# Side-chain swaps in a minibinder against ribosomal protein L7Ae

Target, ribosomal protein L7Ae from Butyrivibrio: MTKQEQGIYSFLGLCMKAGKVTSGETGTLQNIQSGKAKLVIVSLDASDNTRKEMLNKCKSYNVKVKVFGQKDLLGLSIGKSERSSLAITDQGLAKALIEKLQTIEQNGGETNVKD

Starting binder, 70 residues: DDLEAKAIEEIKDLIDDGIDFLKAMAKSFEESGNSSEDAYKKMTAKAILAVVSFLKEEIAKILKEAEAQQ

The two are predicted to dock like this:
Amino acid sequence: MTKQEQGIYSFLGLCMKAGKVTSGETGTLQNIQSGKAKLVIVSLDASDNTRKEMLNKCKSYNVKVKVFGQKDLLGLSIGKSERSSLAITDQGLAKALIEKLQTIEQNGGETNVKD
Amino acid sequence: DDLEAKAIEEIKDLIDDGIDFLKAMAKSFEESGNSSEDAYKKMTAKAILAVVSFLKEEIAKILKEAEAQQ
Repeated sequence: MTKQEQGIYSFLGLCMKAGKVTSGETGTLQNIQSGKAKLVIVSLDASDNTRKEMLNKCKSYNVKVKVFGQKDLLGLSIGKSERSSLAITDQGLAKALIEKLQTIEQNGGETNVKD
Repeated sequence: DDLEAKAIEEIKDLIDDGIDFLKAMAKSFEESGNSSEDAYKKMTAKAILAVVSFLKEEIAKILKEAEAQQ
């Protein structure tokens, strides 16, 4: 796990401590539909059905969605069991996470991990 | 020696994450258009408590892991 990836999980933990994370499929879908979700994160190892549903709902309700991480680590970051998806409900925190995730995507995730 | 240096670096990274979080919370409040002094004080207190709680837990994990590798 890279430093950039560790930083994402740490930031999610901070967001959770501030009460700005919704986890669980039902709550996440409700916050997508109501507009409270400002960013949705779906794990890389989410089931195809879960990923498709979250991507489609986010597209339909014009909510930013990113694919990142593994469900065990997402859950651990917020002090819970495995989570295939999370919603960030604060715009500023969502923007900061999007920027961090874009940095990982631009670096290819592995360019900073060299022997 | 290397274990101490690694733990220090991890703690520095956590502090930087906390700073990024505080900046993001402040920006979110500014963009909300809320000029209430009470709302600002409540947001600031909540953000600081979140950082303190987070750092206490994560630093404890880092120190426990470093000790276990002795």

The target site is mostly helical. Its nonpolar residues F11, L14, A18 and L93 are accompanied by lysines K3, K17, K95 and K100, with K20 and D90 in loops. The binder faces it with two helices.

All structures and binding effects described here are predicted by computation, and none is measured. Each variant applies swaps to the baseline, the best binder so far. Residues belong to the binder unless marked as the target's.

## Variant 1: E9D, D17Y, A24Y, E31Q

Problem: On helix 1, E9 and E31 form salt bridges with target K3 and K95, while D17 and A24 touch target S10 and L93. How do these swaps fare?

Solution: The variant ranks worse. Y17 touches target G7 and S10, and Y24 meets target F11 and A96 and hydrogen-bonds to target E99. Both salt bridges disappear, however, which may outweigh what the tyrosines add.

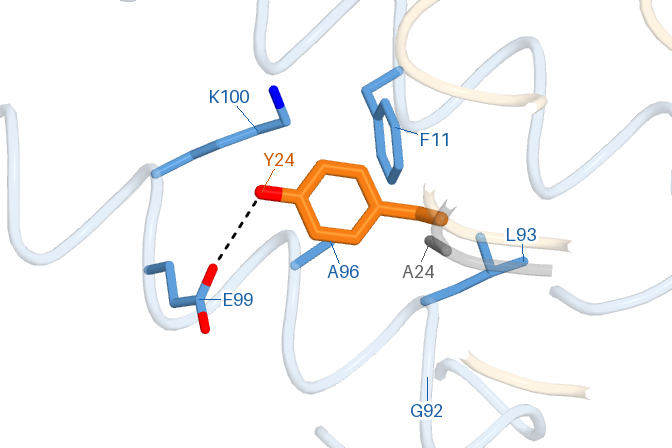
A24Y is shown with the old side chain gray, the new one orange, and target residues including F11, A96 and E99 blue. In every panel, a dashed line is a polar contact in that particular model; the discussion ignores those that don't recur across predictions.

## Variant 2: F21Y, A24E, E31R, A50V

Problem: F21, on helix 1, lies against target F11, L14, A18 and L93. A24 touches target L93, E31 pairs with target K95, and A50, on helix 2, meets target K17 and A18. What follows from replacing them?

Solution: The result is far inferior by the score. No reliable bound arrangement emerges. Polar groups beside the nonpolar patch could be responsible, as could arginine facing a lysine.

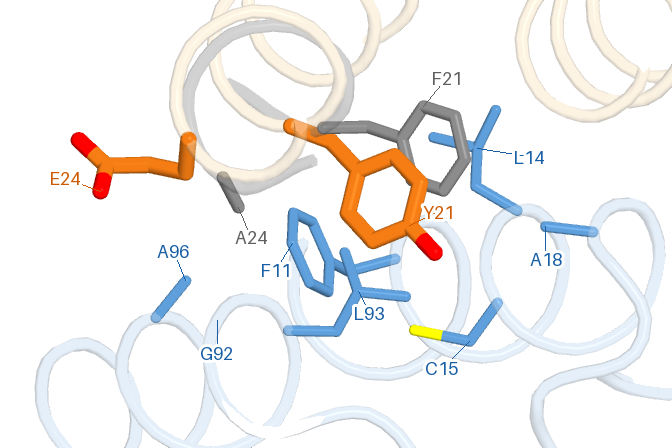
F21Y and A24E are overlaid on the earlier pose near target F11, L14 and L93.

## Variant 3: F21Q, S28N, E31D, F54T

Problem: F21 covers the nonpolar patch, and F54, on helix 2, touches target S10, G13 and L14. S28 hydrogen-bonds to target D90 and the target G92 backbone, while E31 pairs with target K95. What do the swaps do?

Solution: They are predicted to impair binding greatly. The binder cannot be placed with confidence, plausibly because removing both aromatic rings strips away hydrophobic surface.

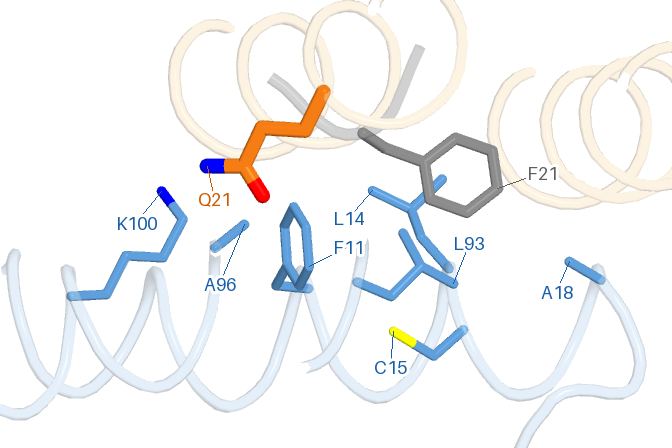
F21Q is superimposed on the earlier pose beside target F11, L14, A18 and L93.

## Variant 4: D17L

Problem: D17 rests against target S10. Does a nonpolar side chain here matter?

Solution: The rank is about the same, so the starting design remains the baseline. L17 reaches target S10, F11 and L14, and F54 gains target K17. Meanwhile V51 loses target L14 and F54 loses target G13, so the changes may cancel.

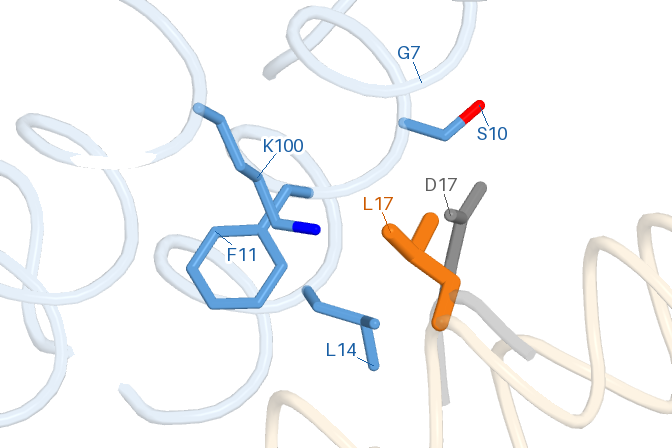
D17L appears with target S10, F11 and L14.

## Variant 5: D17L, M25K, S28T, A50V

Problem: D17 touches target S10, M25 touches target L93, S28 hydrogen-bonds to target D90 and G92, and A50 meets target K17 and A18. How does this combination compare?

Solution: It ranks better and becomes the baseline. L17 lies against target G7 and F11. K25 still touches target L93 and adds a salt bridge to target D90, despite nearby target K20. T28 keeps the hydrogen bonds and also presses against target D90, while V50 retains alanine's partners.

Since D17L alone changes little, the added contacts with target D90 are a plausible explanation, although no swap can be credited individually.

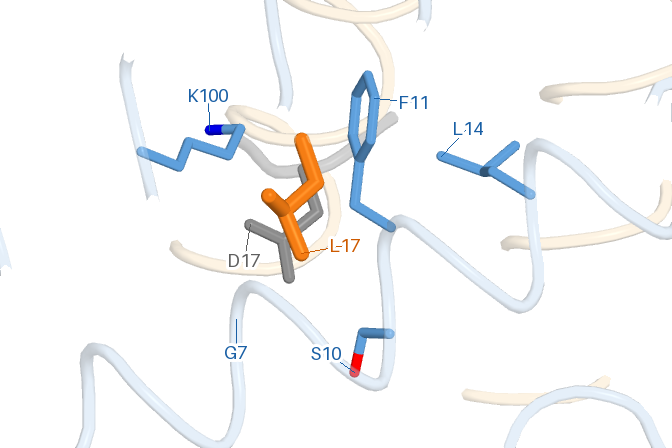
D17L is drawn beside target G7, S10 and F11.

## Variant 6: E9Q, L14Q, L17M, F21L

Problem: Along helix 1, E9 pairs with target K3, L14 grazes target S10, and L17 and F21 both touch target F11. What happens when they change together?

Solution: The variant ranks far worse. Its placement on the target is uncertain. Losing the charge at 9 or the ring at 21 may contribute, but the effects cannot be separated.

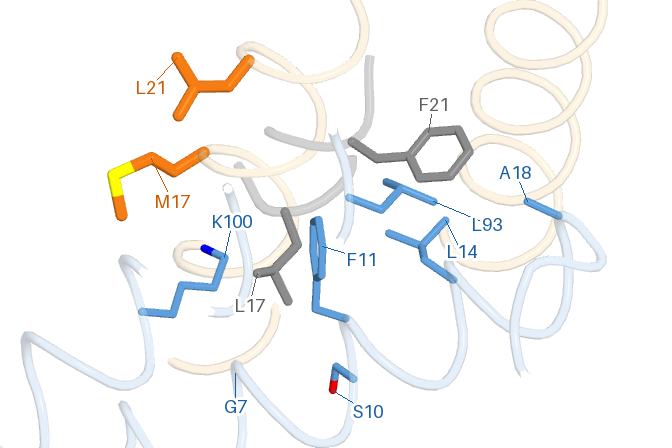
F21L and L17M are overlaid on the earlier pose near target G7, F11 and L14.

## Variant 7: D13Y, T28Y, S53F, E57I

Problem: D13 and E57 form salt bridges with target K3 and K17. T28 bonds to target D90 and G92, and S53 only brushes target K17. How do more hydrophobic side chains fare?

Solution: Predicted binding is severely impaired. There is no dependable model of the complex. The swaps remove acids that pair with lysines, and tyrosine may be too large for threonine's place.

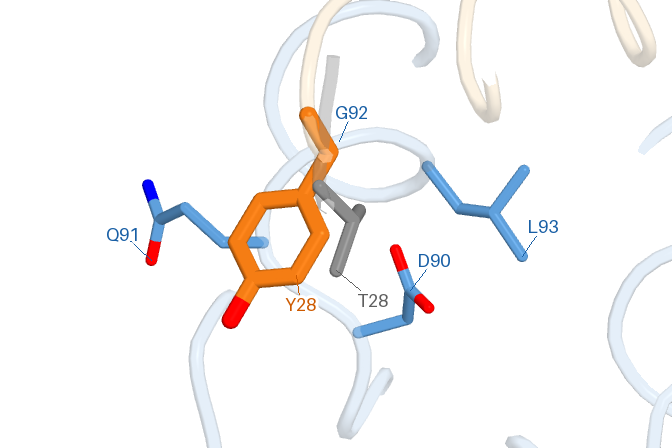
T28Y is shown with target D90, Q91, G92 and L93.

## Variant 8: A24L, K25A, E31R, V50A

Problem: A24 sits against target G92 and L93, K25 and E31 pair with target D90 and K95, and V50 touches target K17 and A18. Where does this variant rank?

Solution: It ranks far worse. L24 touches target F11 and L93, and A50 keeps valine's partners, but A25 and R31 make no lasting contact. D20 also loses its salt bridge to target K100, and T28 its bond to target G92. These lost polar links probably contribute to the drop.

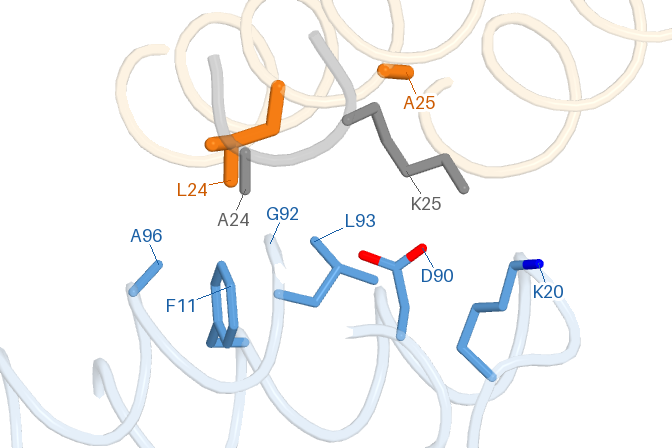
A24L and K25A appear near target F11, D90 and L93.

## Variant 9: F54W

Problem: F54 lies against target S10, L14 and K17. What does a larger ring do?

Solution: Tryptophan is superior by the score and joins the baseline. W54 has the same partners, so its broader ring probably covers target L14 and the hydrocarbon stretch of target K17 more fully.

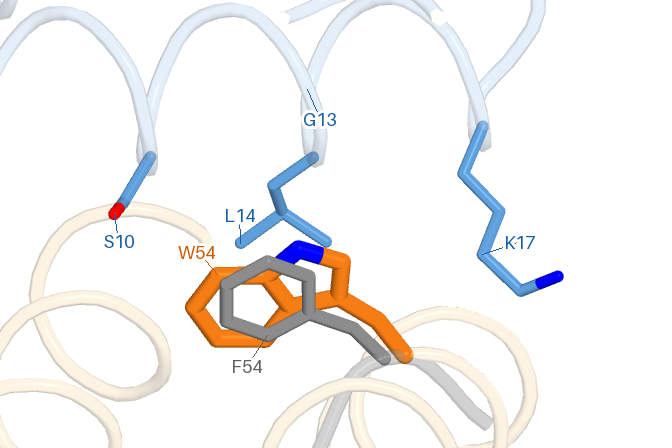
F54W is drawn with target S10, G13, L14 and K17.

## Variant 10: K41R

Problem: K41, on helix 2, has no persistent target contact. Does arginine change anything?

Solution: The rank is essentially unchanged, and the baseline stays. R41 keeps the charge and likewise finds no steady partner, which probably explains the tie.

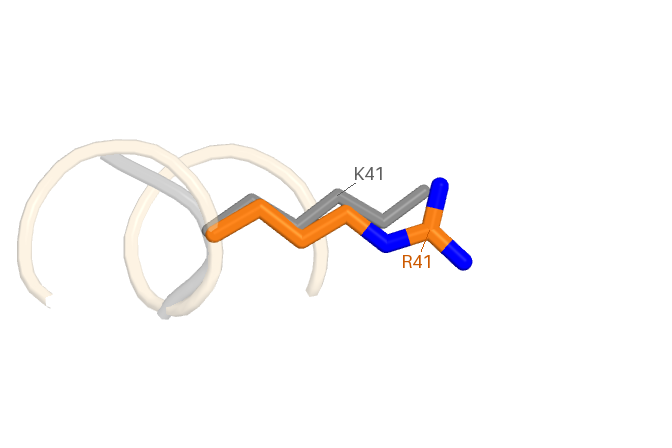
K41R is shown with no target residue close enough to draw.

## Variant 11: F21I, K25Q, E31K, S53F

Problem: F21 covers the nonpolar patch, K25 and E31 pair with target D90 and K95, and S53 hydrogen-bonds to target K17 in this baseline. What is the combined effect?

Solution: By the score, the variant is far inferior. No binding position is predicted with confidence. Likely liabilities include the missing ring at 21, the neutralized charge at 25 and the reversed charge at 31.

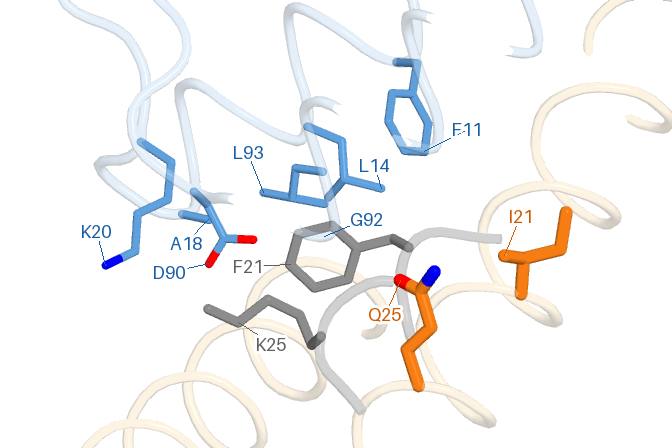
K25Q and F21I are superimposed on the earlier pose near target F11, D90 and L93.

## Variant 12: I62V

Problem: I62, on helix 2, makes no stable contact with the target. What does shortening it do?

Solution: Predicted binding stays about level, and the swap is not kept. V62 also lacks a steady target partner, so the interface probably feels little difference.

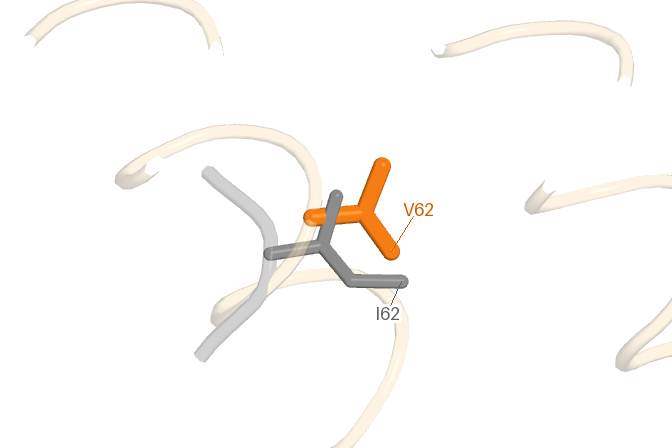
I62V appears without target residues, none being near enough to draw.

## Variant 13: L14E

Problem: The binder's L14 only grazes target S10. How does glutamate fare there?

Solution: It ranks far worse. E14 gains a hydrogen bond to target S10, but F21 loses target F11, and K27 comes against the like-charged target K95. The new charge may disturb how helix 1 sits, though the contacts do not fully explain so large a drop.

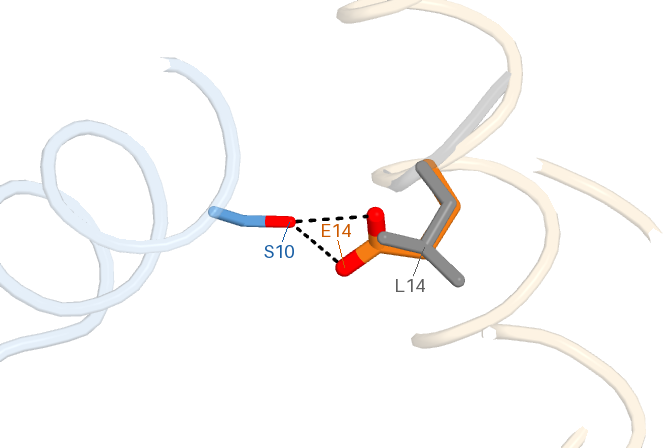
L14E is shown beside target S10.

## Variant 14: L14F, F21L, A24L, E31N

Problem: L14 brushes target S10, F21 covers the nonpolar patch, A24 meets target G92 and L93, and E31 pairs with target K95. What comes of these swaps?

Solution: They are predicted to impair binding sharply. The complex has no trustworthy arrangement. Shape may matter as well as hydrophobicity, although losing the acid at 31 could also be responsible.

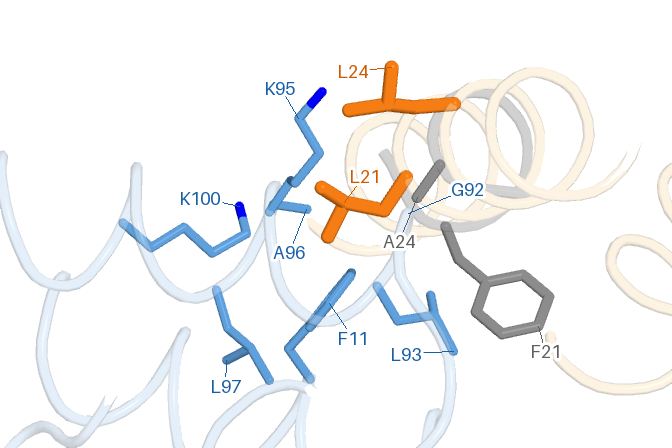
F21L and A24L are overlaid on the earlier pose near target F11, G92 and L93.

## Variant 15: F21R

Problem: F21 contacts target F11, L14, A18 and L93. What happens with arginine as the only change?

Solution: The variant ranks far worse. This swap alone leaves the binder without a reliable placement, probably because burying a charge among nonpolar residues is costly.

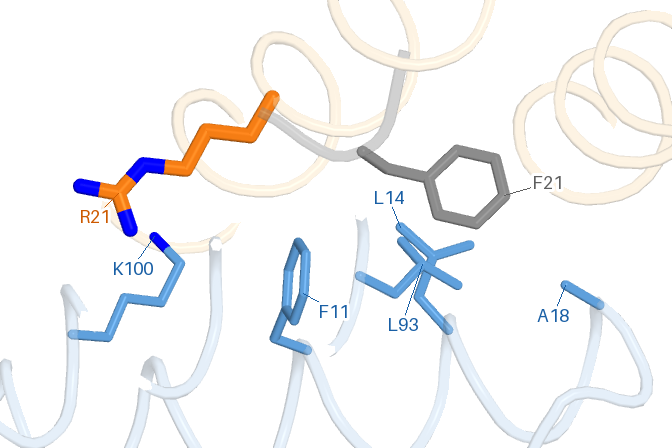
F21R is superimposed on the earlier pose among target F11, L14, A18 and L93.

## Variant 16: S53A

Problem: S53 hydrogen-bonds to target K17. What follows from removing its hydroxyl?

Solution: The variant roughly ties with the baseline, which is retained. A53 scarcely reaches target K17. The hydrogen bond appears to add little, perhaps because E57 already pairs with that lysine.

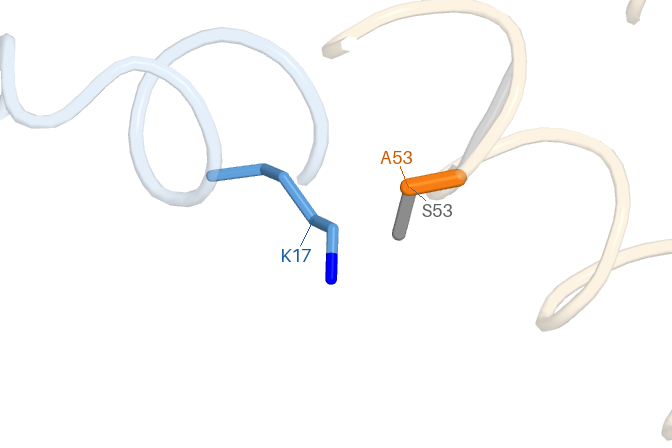
S53A is drawn beside target K17.

## What the target wants from a binder

The best design is variant 9, which carries D17L, M25K, S28T, A50V and F54W. It ranks far better than the start, and its interface is predicted with confidence.

Final binder: DDLEAKAIEEIKDLIDLGIDFLKAKAKTFEESGNSSEDAYKKMTAKAILVVVSWLKEEIAKILKEAEAQQ

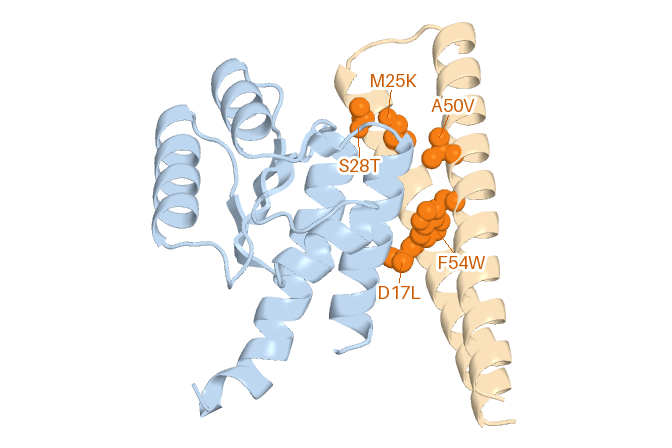
The final complex shows the target pale blue, the binder pale orange, and side chains that differ from the start as orange spheres.

The predictions favor an aromatic center, with phenylalanine at 21 against target F11, L14, A18 and L93, and tryptophan at 54 against target S10, L14 and K17. Smaller nonpolar residues L17, A24 and V50 surround it, and K25 and T28 engage target D90. The swaps at 17, 25, 28 and 50 are supported only as a group.

Around this center, the favored design answers lysines with acids: E9 and D13 for target K3, D20 for target K100, E31 for target K95, and E57 for target K17. Mild swaps at 41, 53 and 62 make little difference.

The predictions most directly disfavor arginine at 21 and glutamate at 14. Every variant that otherwise replaces F21, enlarges A24 or replaces a salt-bridging acid also ranks worse, though always with other swaps present.